Editing a nanobody against ribosomal protein bS6

A helical proline ringed by the binder's aromatic side chains was the landmark of this site on bS6, a small ribosomal subunit protein from an Elusimicrobiota bacterium. Nothing was measured in the lab: structures and outcomes alike were computed.

Target sequence: MVQFESTFICSPQLPPEKIDEIVERVKKLLAQEKAEITLLQKIGLKKLAYPIKHQREGFYVYLEFSGPPETANLLANLFRVLDGVIRYLTVRAGKKSLSPKSSEEVKTDGQS

Starting nanobody: EVQLVESGGGLVQAGGSLRLSCVASGIILDEYTLAWYRQPPGNERDWVATIGEDATSYADSVKGRFTVSRDNAKNTLYLQMNSLEPEDTATYYCWDYNRSIWGQGTLVTVSS

A model of the two together, with the target as the first chain:
């Protein structure tokens, strides 16, 4: 079991039910992979450091989970196909995985 | 228990202005992400604007005409609507992203 931190950003233009549906699809995938979510937070609307897909703001969701090593790649595949997810990053957690300052760690997951 | 109550709707002539209020009870607004949605007669709810702690975002159809704001002392979300058009006719709703709750709505009718 490996500890992960994941952040994903949704378009603010999504219907509100769609954001909840995305969160539920993430929970379902992690449960199917026998991963355990230890924290999930709807951070909310924040400014982006630079525009992504013509958006200057995004709805941030943060989670921590433990699971098999392949879980991060499966989660990344889900985010790639979900309409409305404009950015995501999943990294292995350090010893202080609850620290917000570690959310910009080096990407350890494959990119297409 | 959290409740959202919208008010300030009514009949207004095209080109006019109106200010909607959404009063929240049971929460403190300064860290919550809230949104305005609207449901035109016979249609689905459409996103209008979202306000978070330090960011706002607007649908393209209302940019420059509508302004979302928050008064934390009054625990109230506002939507200032200027240059109203007949297509702005709708029931306007508050949405709380954290609790996934709607207000009851307030009707805005814009006449030619």
């Amino acid at each position: 079991m490996v500890q992960f931190e994941s952040t994903f950003i949704c378009s603010p233009q999504l219907p509100p039910e769609k954001i909840d549906e995305i969160v539920e699809r993430v929970k379902k995938l992690l449960a199917q992979e026998k991963a355990e979510i230890t924290l999930l937070q709807k951070i909310g609307l924040k400014k982006l450091a630079y525009p992504i897909k013509h958006q200057r703001e995004g709805f941030y969701v943060y989670l921590e989970f433990s699971g098999p090593p392949e879980t991060a790649n499966l989660l990344a595949n889900l985010f790639r196909v979900l309409d409305g997810v404009i950015r995501y990053l999943t990294v292995r957690a350090g010893k202080k995985s609850l620290s917000p300052k570690s959310s910009e760690e080096v990407k350890t997951d494959g990119q297409s | 228990e959290v409740q959202l109550v919208e008010s300030g709707g009514g009949l207004v002539q095209a080109g006019g202005s109106l200010r909607l209020s959404c009063v929240a009870s049971g929460i403190i607004l300064d860290e919550y992400t809230l949104a305005w949605y609207r449901q035109p007669p016979g249609n689905e709810r459409d996103w209008v604007a979202t306000i978070g702690e330090d960011a706002t975002s607007y649908a393209d159809s209302v940019k420059g005409r509508f302004t979302v704001s928050r008064d934390n002392a009054k625990n109230t979300l506002y939507l200032q609507m200027n240059s109203l058009e007949p297509e702005d006719t709708a029931t306007y709703y508050c949405w709380d992203y954290n609790r996934s709750i709607w207000g009851q709505g307030t009707l805005v009718t814009v006449s030619s």

Numbering is sequential along each chain and follows no antibody scheme. At the start, binder Y37, W95, Y97 and W102 surrounded that proline, target P16. Binder CDR2 lay against target L45, K46 and E57 on the neighbouring strands and P12 in a loop. Each mutant was made from, and compared with, the best design so far, called the parent sequence.

1. With I51R in CDR2 and N98Q in CDR3, the binder was predicted to bind more tightly than the parent sequence. Binder I51 had only grazed target L45, and arginine made no lasting contact. Binder N98 had just reached target K42, whereas glutamine, one carbon longer, hydrogen-bonded to the backbone of K42 and I43. That reach may explain the gain, though neither edit was tested alone and contacts also shifted around target P12 to E17. Both edits were carried forward.

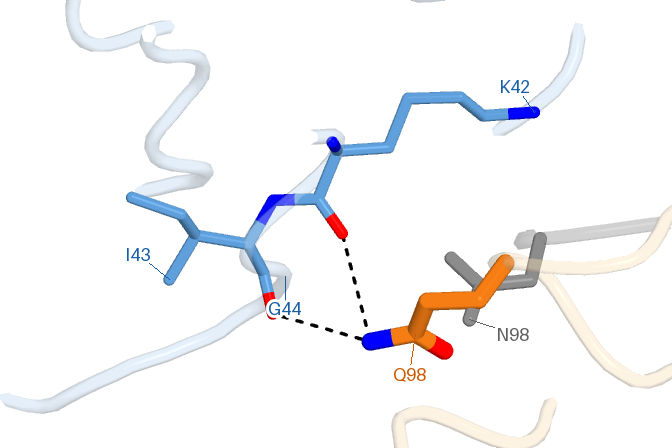
Binder N98Q beside target K42, I43 and G44, with the old side chain gray, the new one orange and target residues blue. These views use one predicted model apiece and draw its polar contacts as dashes; the text counts only contacts that most of the models share.

2. The predicted effect of A35I in CDR1 and E53V in CDR2 was detrimental. Isoleucine packed against target P16, which alanine had hardly reached. Valine kept binder E53's main-chain hydrogen bond with target L45 but, being uncharged, gave up the salt bridge to K46. Binder Y97 also lost its hold on target K42 and G44 while gaining a bond to D20. The losses may have outweighed the added packing.

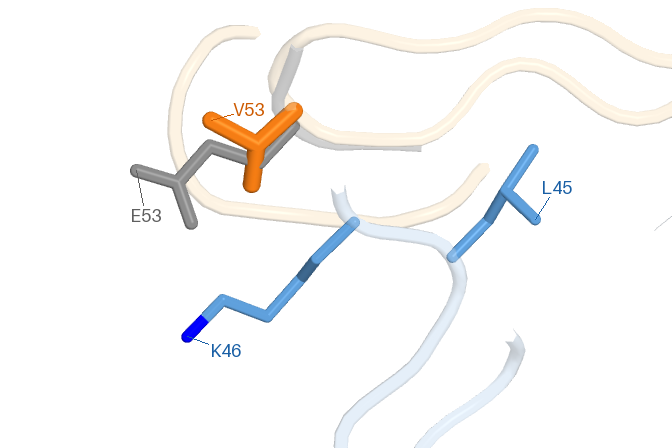
Binder E53V beside target L45 and K46.

3. The modelled affinity of S100T, in CDR3, trailed that of the parent sequence by a wide margin. Serine had sat at the fringe of target D20 and K42, and threonine held no contact. Binder Y97 again lost its backbone bond to target K42 and its packing on G44. So small an edit may have acted through the shape of CDR3.

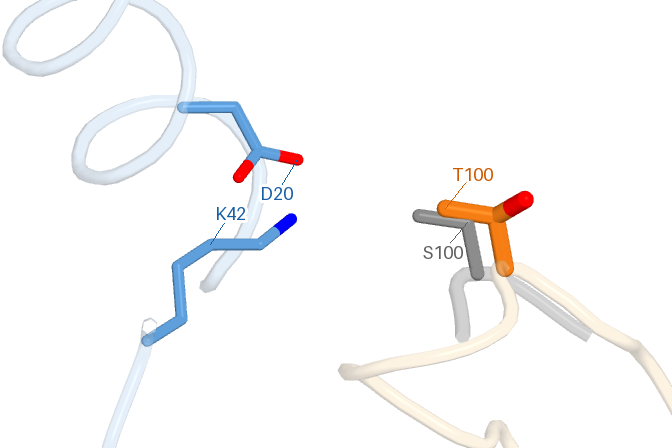
Binder S100T near target D20 and K42.

4. The mutant with T56F and Y58E, both in CDR2, was a much weaker predicted hit. Neither binder position had offered much contact, and the new residues only brushed the target, F56 at L45 and E57, and E58 at Q13. Binder E53 and Q98 lost bonds to the backbone of target L45 and I43, and binder Y97 left G44, suggesting a poorer seat along that strand.

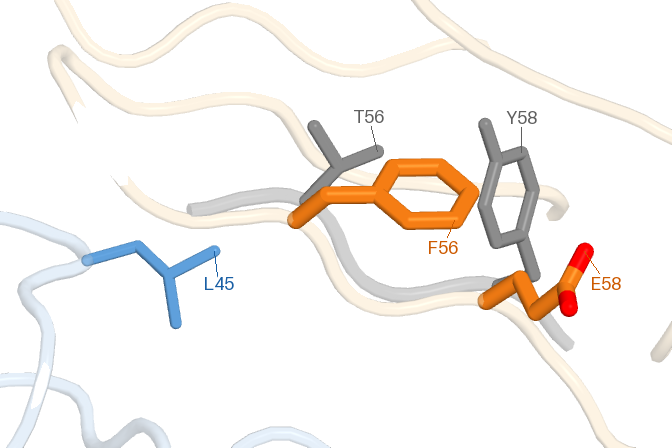
Binder T56F and Y58E with target L45.

5. Against the parent sequence, the computed outcome for G52D and S57N in CDR2 was a large loss. Binder G52 had lain just within reach of target L45, while binder S57 had packed on P12 and hydrogen-bonded to its backbone. The mutant could not be placed reliably, so no new contacts could explain the result.

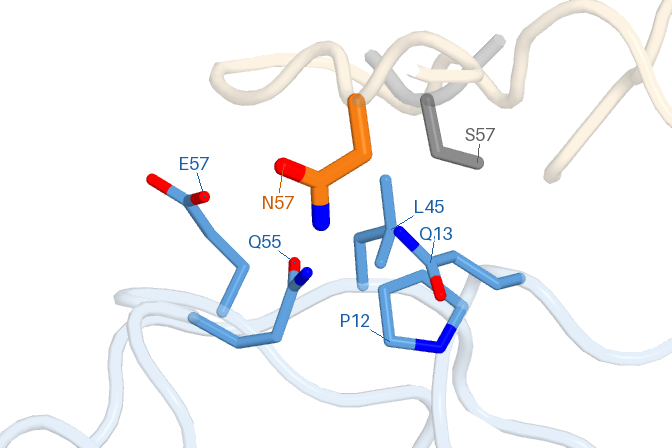
Binder S57N with target P12, Q13, L45, Q55 and E57.

6. The binder bearing S57N and Y58E was predicted to engage the target far less tightly. Again no dependable binding mode emerged. Binder Y58 had held no contact, so disturbing binder S57 at target P12 was a plausible cause, but Y58E had also been part of a large loss in mutant 4.

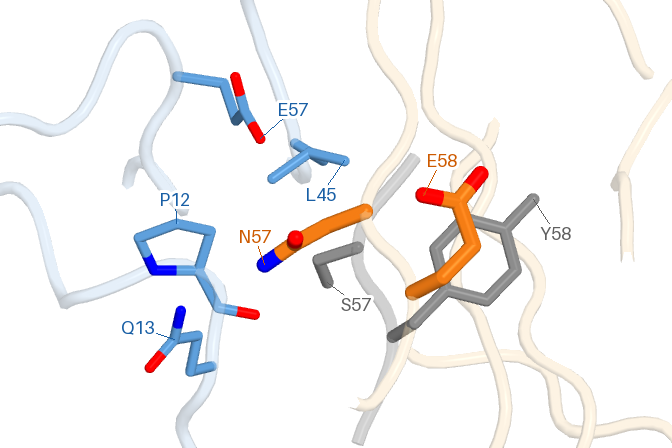
Binder S57N and Y58E with target P12, Q13, L45 and E57.

7. S57L with Y58E left the binder likely looser than the parent sequence. Leucine gave up serine's hydrogen bond but packed on target P12 and E57, while binder E58 made no lasting contact. Binder Y37 lost its bond to target E17, and binder W47 left P15 and P16, despite gains along the strand. The loss was milder than in mutant 6, which differed only at binder position 57, suggesting that leucine suited this spot better than asparagine.

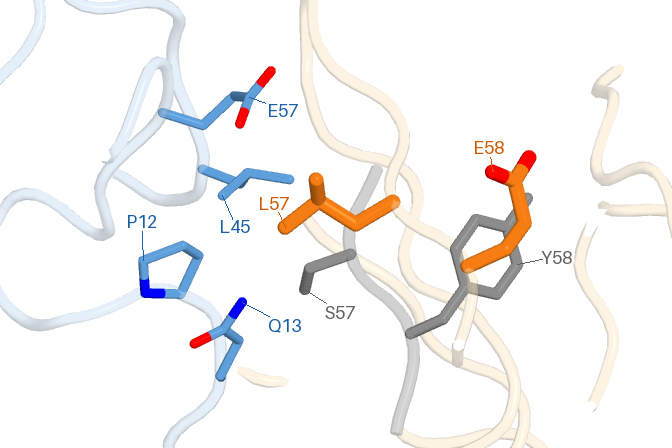
Binder S57L and Y58E with target P12, Q13, L45 and E57.

8. The computed effect of Y58I in CDR2 and S100F in CDR3 was strongly detrimental. Neither original residue had made a firm contact, and the mutant's position on the target was uncertain. A phenyl ring may have fitted poorly beside the charged target D20 and K42, but no contacts were available to confirm this.

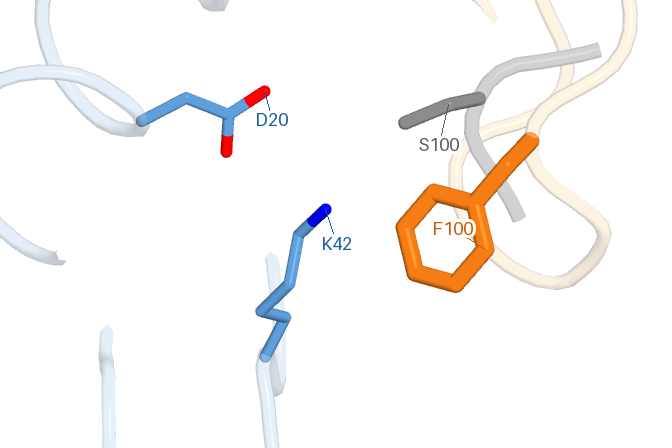
Binder S100F laid onto the earlier design's pose, near target D20 and K42.

9. The predicted affinity conferred by S57D and Y58H fell far below that of the parent sequence. Aspartate lost serine's contacts with target P12 and put a negative charge next to target E57, a likely source of repulsion. Histidine found no stable partner. Target K42 gained a hydrogen bond from binder S100 but lost the one from binder Q98.

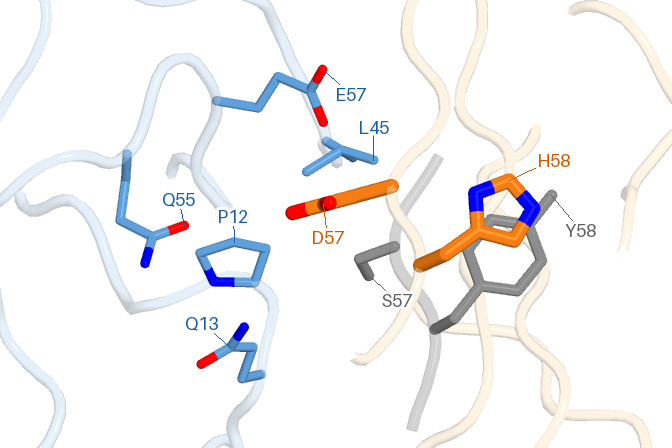
Binder S57D and Y58H with target P12, Q13, L45, Q55 and E57.

10. The mutant with Y97W, in CDR3, was a stronger predicted hit. Tyrosine had packed on target P16, K42, G44 and F59, with a backbone bond to K42. Tryptophan kept all of these, reached I19, and added hydrogen bonds to D20 and the backbone of P16. Its larger ring, which carries an NH donor, probably filled the space between helix and strands more fully. The edit was carried forward.

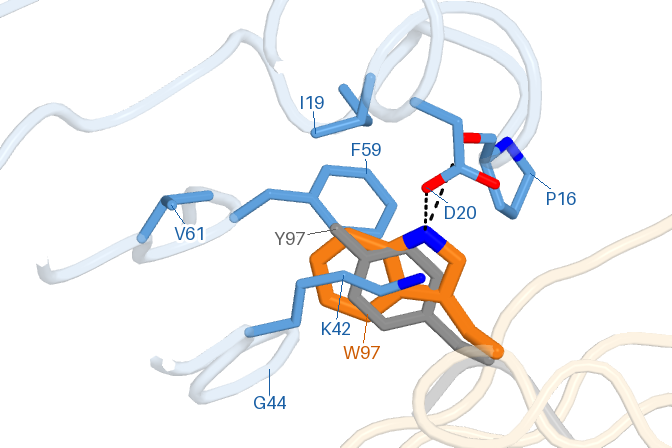
Binder Y97W among target P16, I19, D20, K42, G44, F59 and V61.

11. For G52A and S57G in CDR2, the modelled outcome was a large loss. Alanine packed on target L45, which binder G52 had only skimmed, while glycine at 57 abandoned target P12. Binder T50 and E53 lost their packing and backbone bond with target L45, although binder D54 gained a salt bridge to K47. Either the added methyl or the missing serine could have displaced the loop.

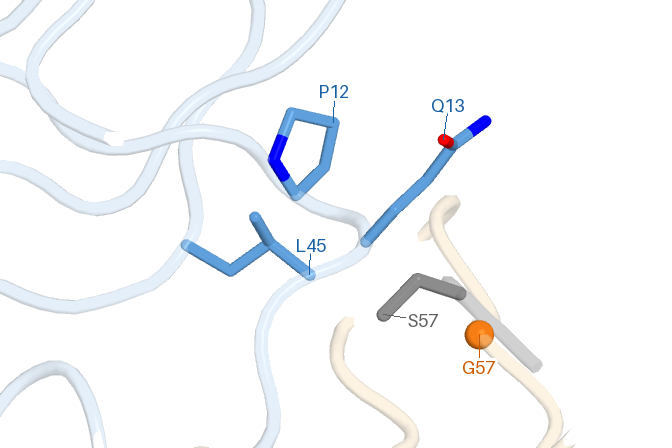
Binder S57G with target P12, Q13 and L45.

12. The binder bearing A35I in CDR1 and W95M in CDR3 was expected to engage the target less tightly. Isoleucine again packed on target P16, but methionine did not replace binder W95's contact there. Binder T50 and W97 lost their packing and hydrogen bond, respectively, at that proline. Both mutants containing A35I had lost ground, so crowding was possible, though the edit was never isolated.

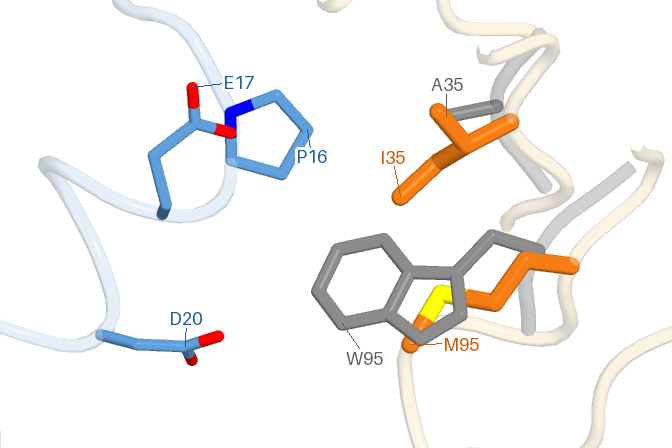
Binder W95M and A35I with target P16, E17 and D20.

13. With T33V in CDR1 and Q98G in CDR3, binding was predicted to be far looser. Valine, similar to threonine in shape but lacking its hydroxyl, packed on target G44 and lost the hydrogen bond to the L45 backbone. Glycine gave up binder Q98's bonds to the backbone of target K42 and I43. Together the edits stripped polar partners from one strand, which probably explained the drop.

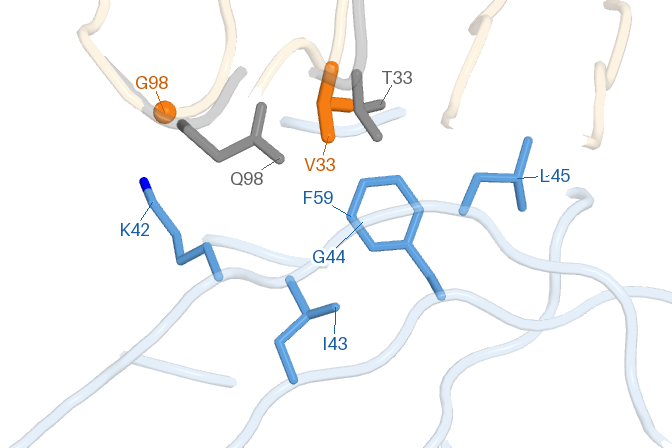
Binder T33V and Q98G with target K42, I43, G44, L45 and F59.

14. The predicted effect of G52V and A55Y in CDR2 was severely detrimental. Binder A55 had nestled against target L45, K46 and E57, with binder G52 close to L45. No reliable complex was obtained. Both edits added bulk where the loop ran close to the target, so a clash was plausible but unconfirmed.

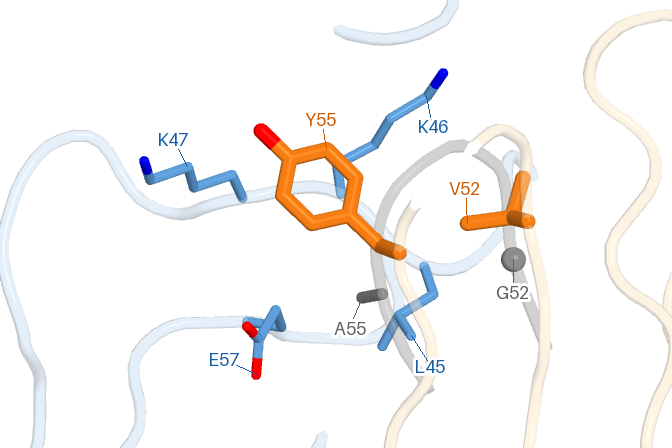
Binder A55Y and G52V with target L45, K46, K47 and E57.

15. The computed affinity with T33S in CDR1 and S100A in CDR3 lagged far behind that of the parent sequence. Binder T33 had hydrogen-bonded to the backbone of target L45, and binder S100 had only skirted K42. Serine retained a hydroxyl at 33, yet the mutant had no convincing placement, and the contacts left this unexplained.

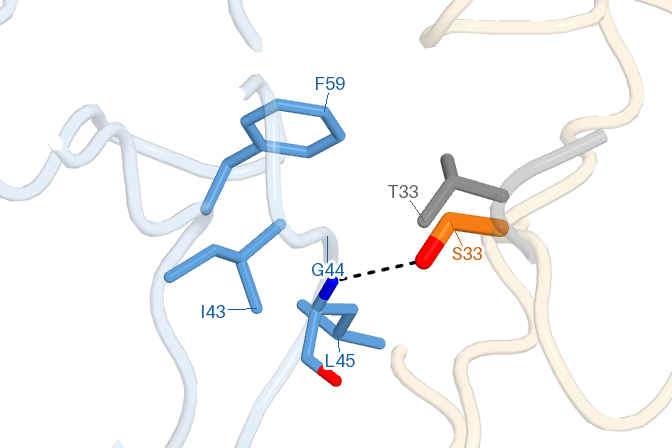
Binder T33S with target I43, G44, L45 and F59.

16. The mutant with S57F in CDR2 and W95K in CDR3 was predicted to be a stronger hit. Phenylalanine traded serine's hydrogen bond for packing across target P12, L45 and E57. Lysine gave up tryptophan's packing on target P16 and lay loosely near the acidic E17 and D20. Binder E53 also gained contacts with target K47 and E57. Broader nonpolar cover and a complementary charge could each have helped, and their shares were not separated. Both edits were carried forward.

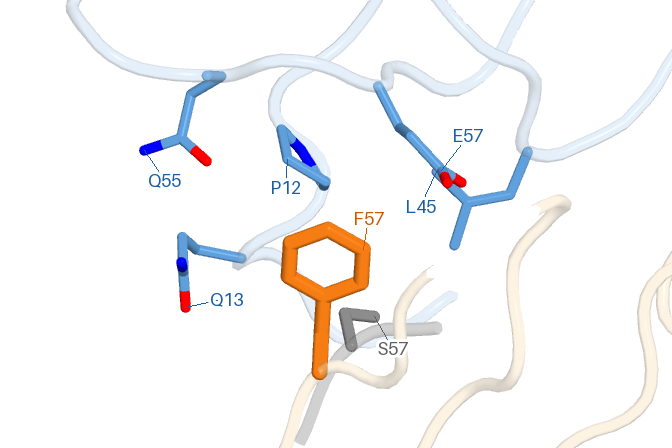
Binder S57F with target P12, Q13, L45, Q55 and E57.

17. Relative to the parent sequence, R51K and G52T in CDR2 gave a large predicted loss. Both original residues had lightly touched target L45, and binder G52 also E57. The mutant could not be positioned with confidence. Every replacement of G52 had now accompanied a large loss, always with a second edit, hinting that the loop needed glycine's small size or flexibility.

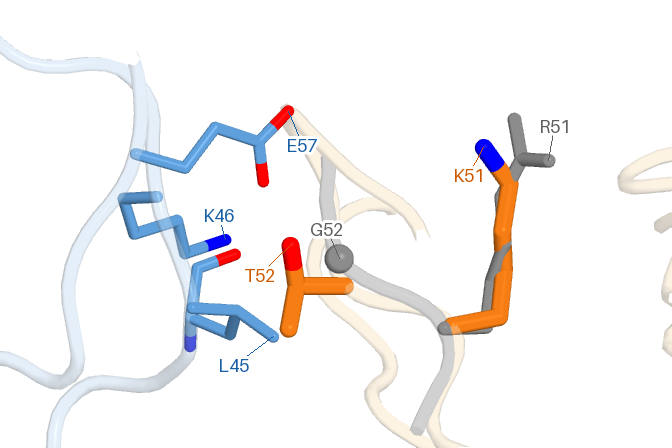
Binder G52T and R51K laid onto the earlier design's pose, with target L45, K46 and E57.

The best design was mutant 16, carrying I51R, S57F, W95K, Y97W and N98Q. Its interface was modelled with confidence, and it was predicted to bind far better than the starting nanobody.

Final sequence: EVQLVESGGGLVQAGGSLRLSCVASGIILDEYTLAWYRQPPGNERDWVATRGEDATFYADSVKGRFTVSRDNAKNTLYLQMNSLEPEDTATYYCKDWQRSIWGQGTLVTVSS

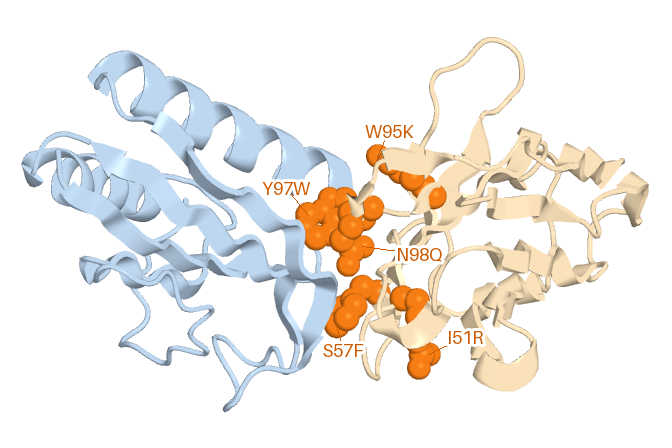
The whole final complex, with the target pale blue, the binder pale orange and side chains that differ from the start as orange spheres.

The predictions favored a binder that filled the space between helix and strands while hydrogen-bonding along the target's backbone. Tryptophan at binder position 97, against target P16, I19 and F59, had the clearest support, with framework Y37 and W47 also covering P16. Binder T33, E53 and Q98 supplied polar partners for the strand from target I43 to K47, and binder D54 paired with K47. Phenylalanine at binder position 57 suited the patch formed by target P12, L45 and E57, and lysine was acceptable at binder 95, near the helix's acidic residues.

The predictions also favored keeping binder G52 and S100, despite their slight contacts. They argued against aspartate, asparagine or glycine at binder 57, against removing the strand's hydrogen-bond partners, and against enlarging binder A35 or A55 or replacing Y58. Of these cautions, only the one about S100 rested on an edit tested alone.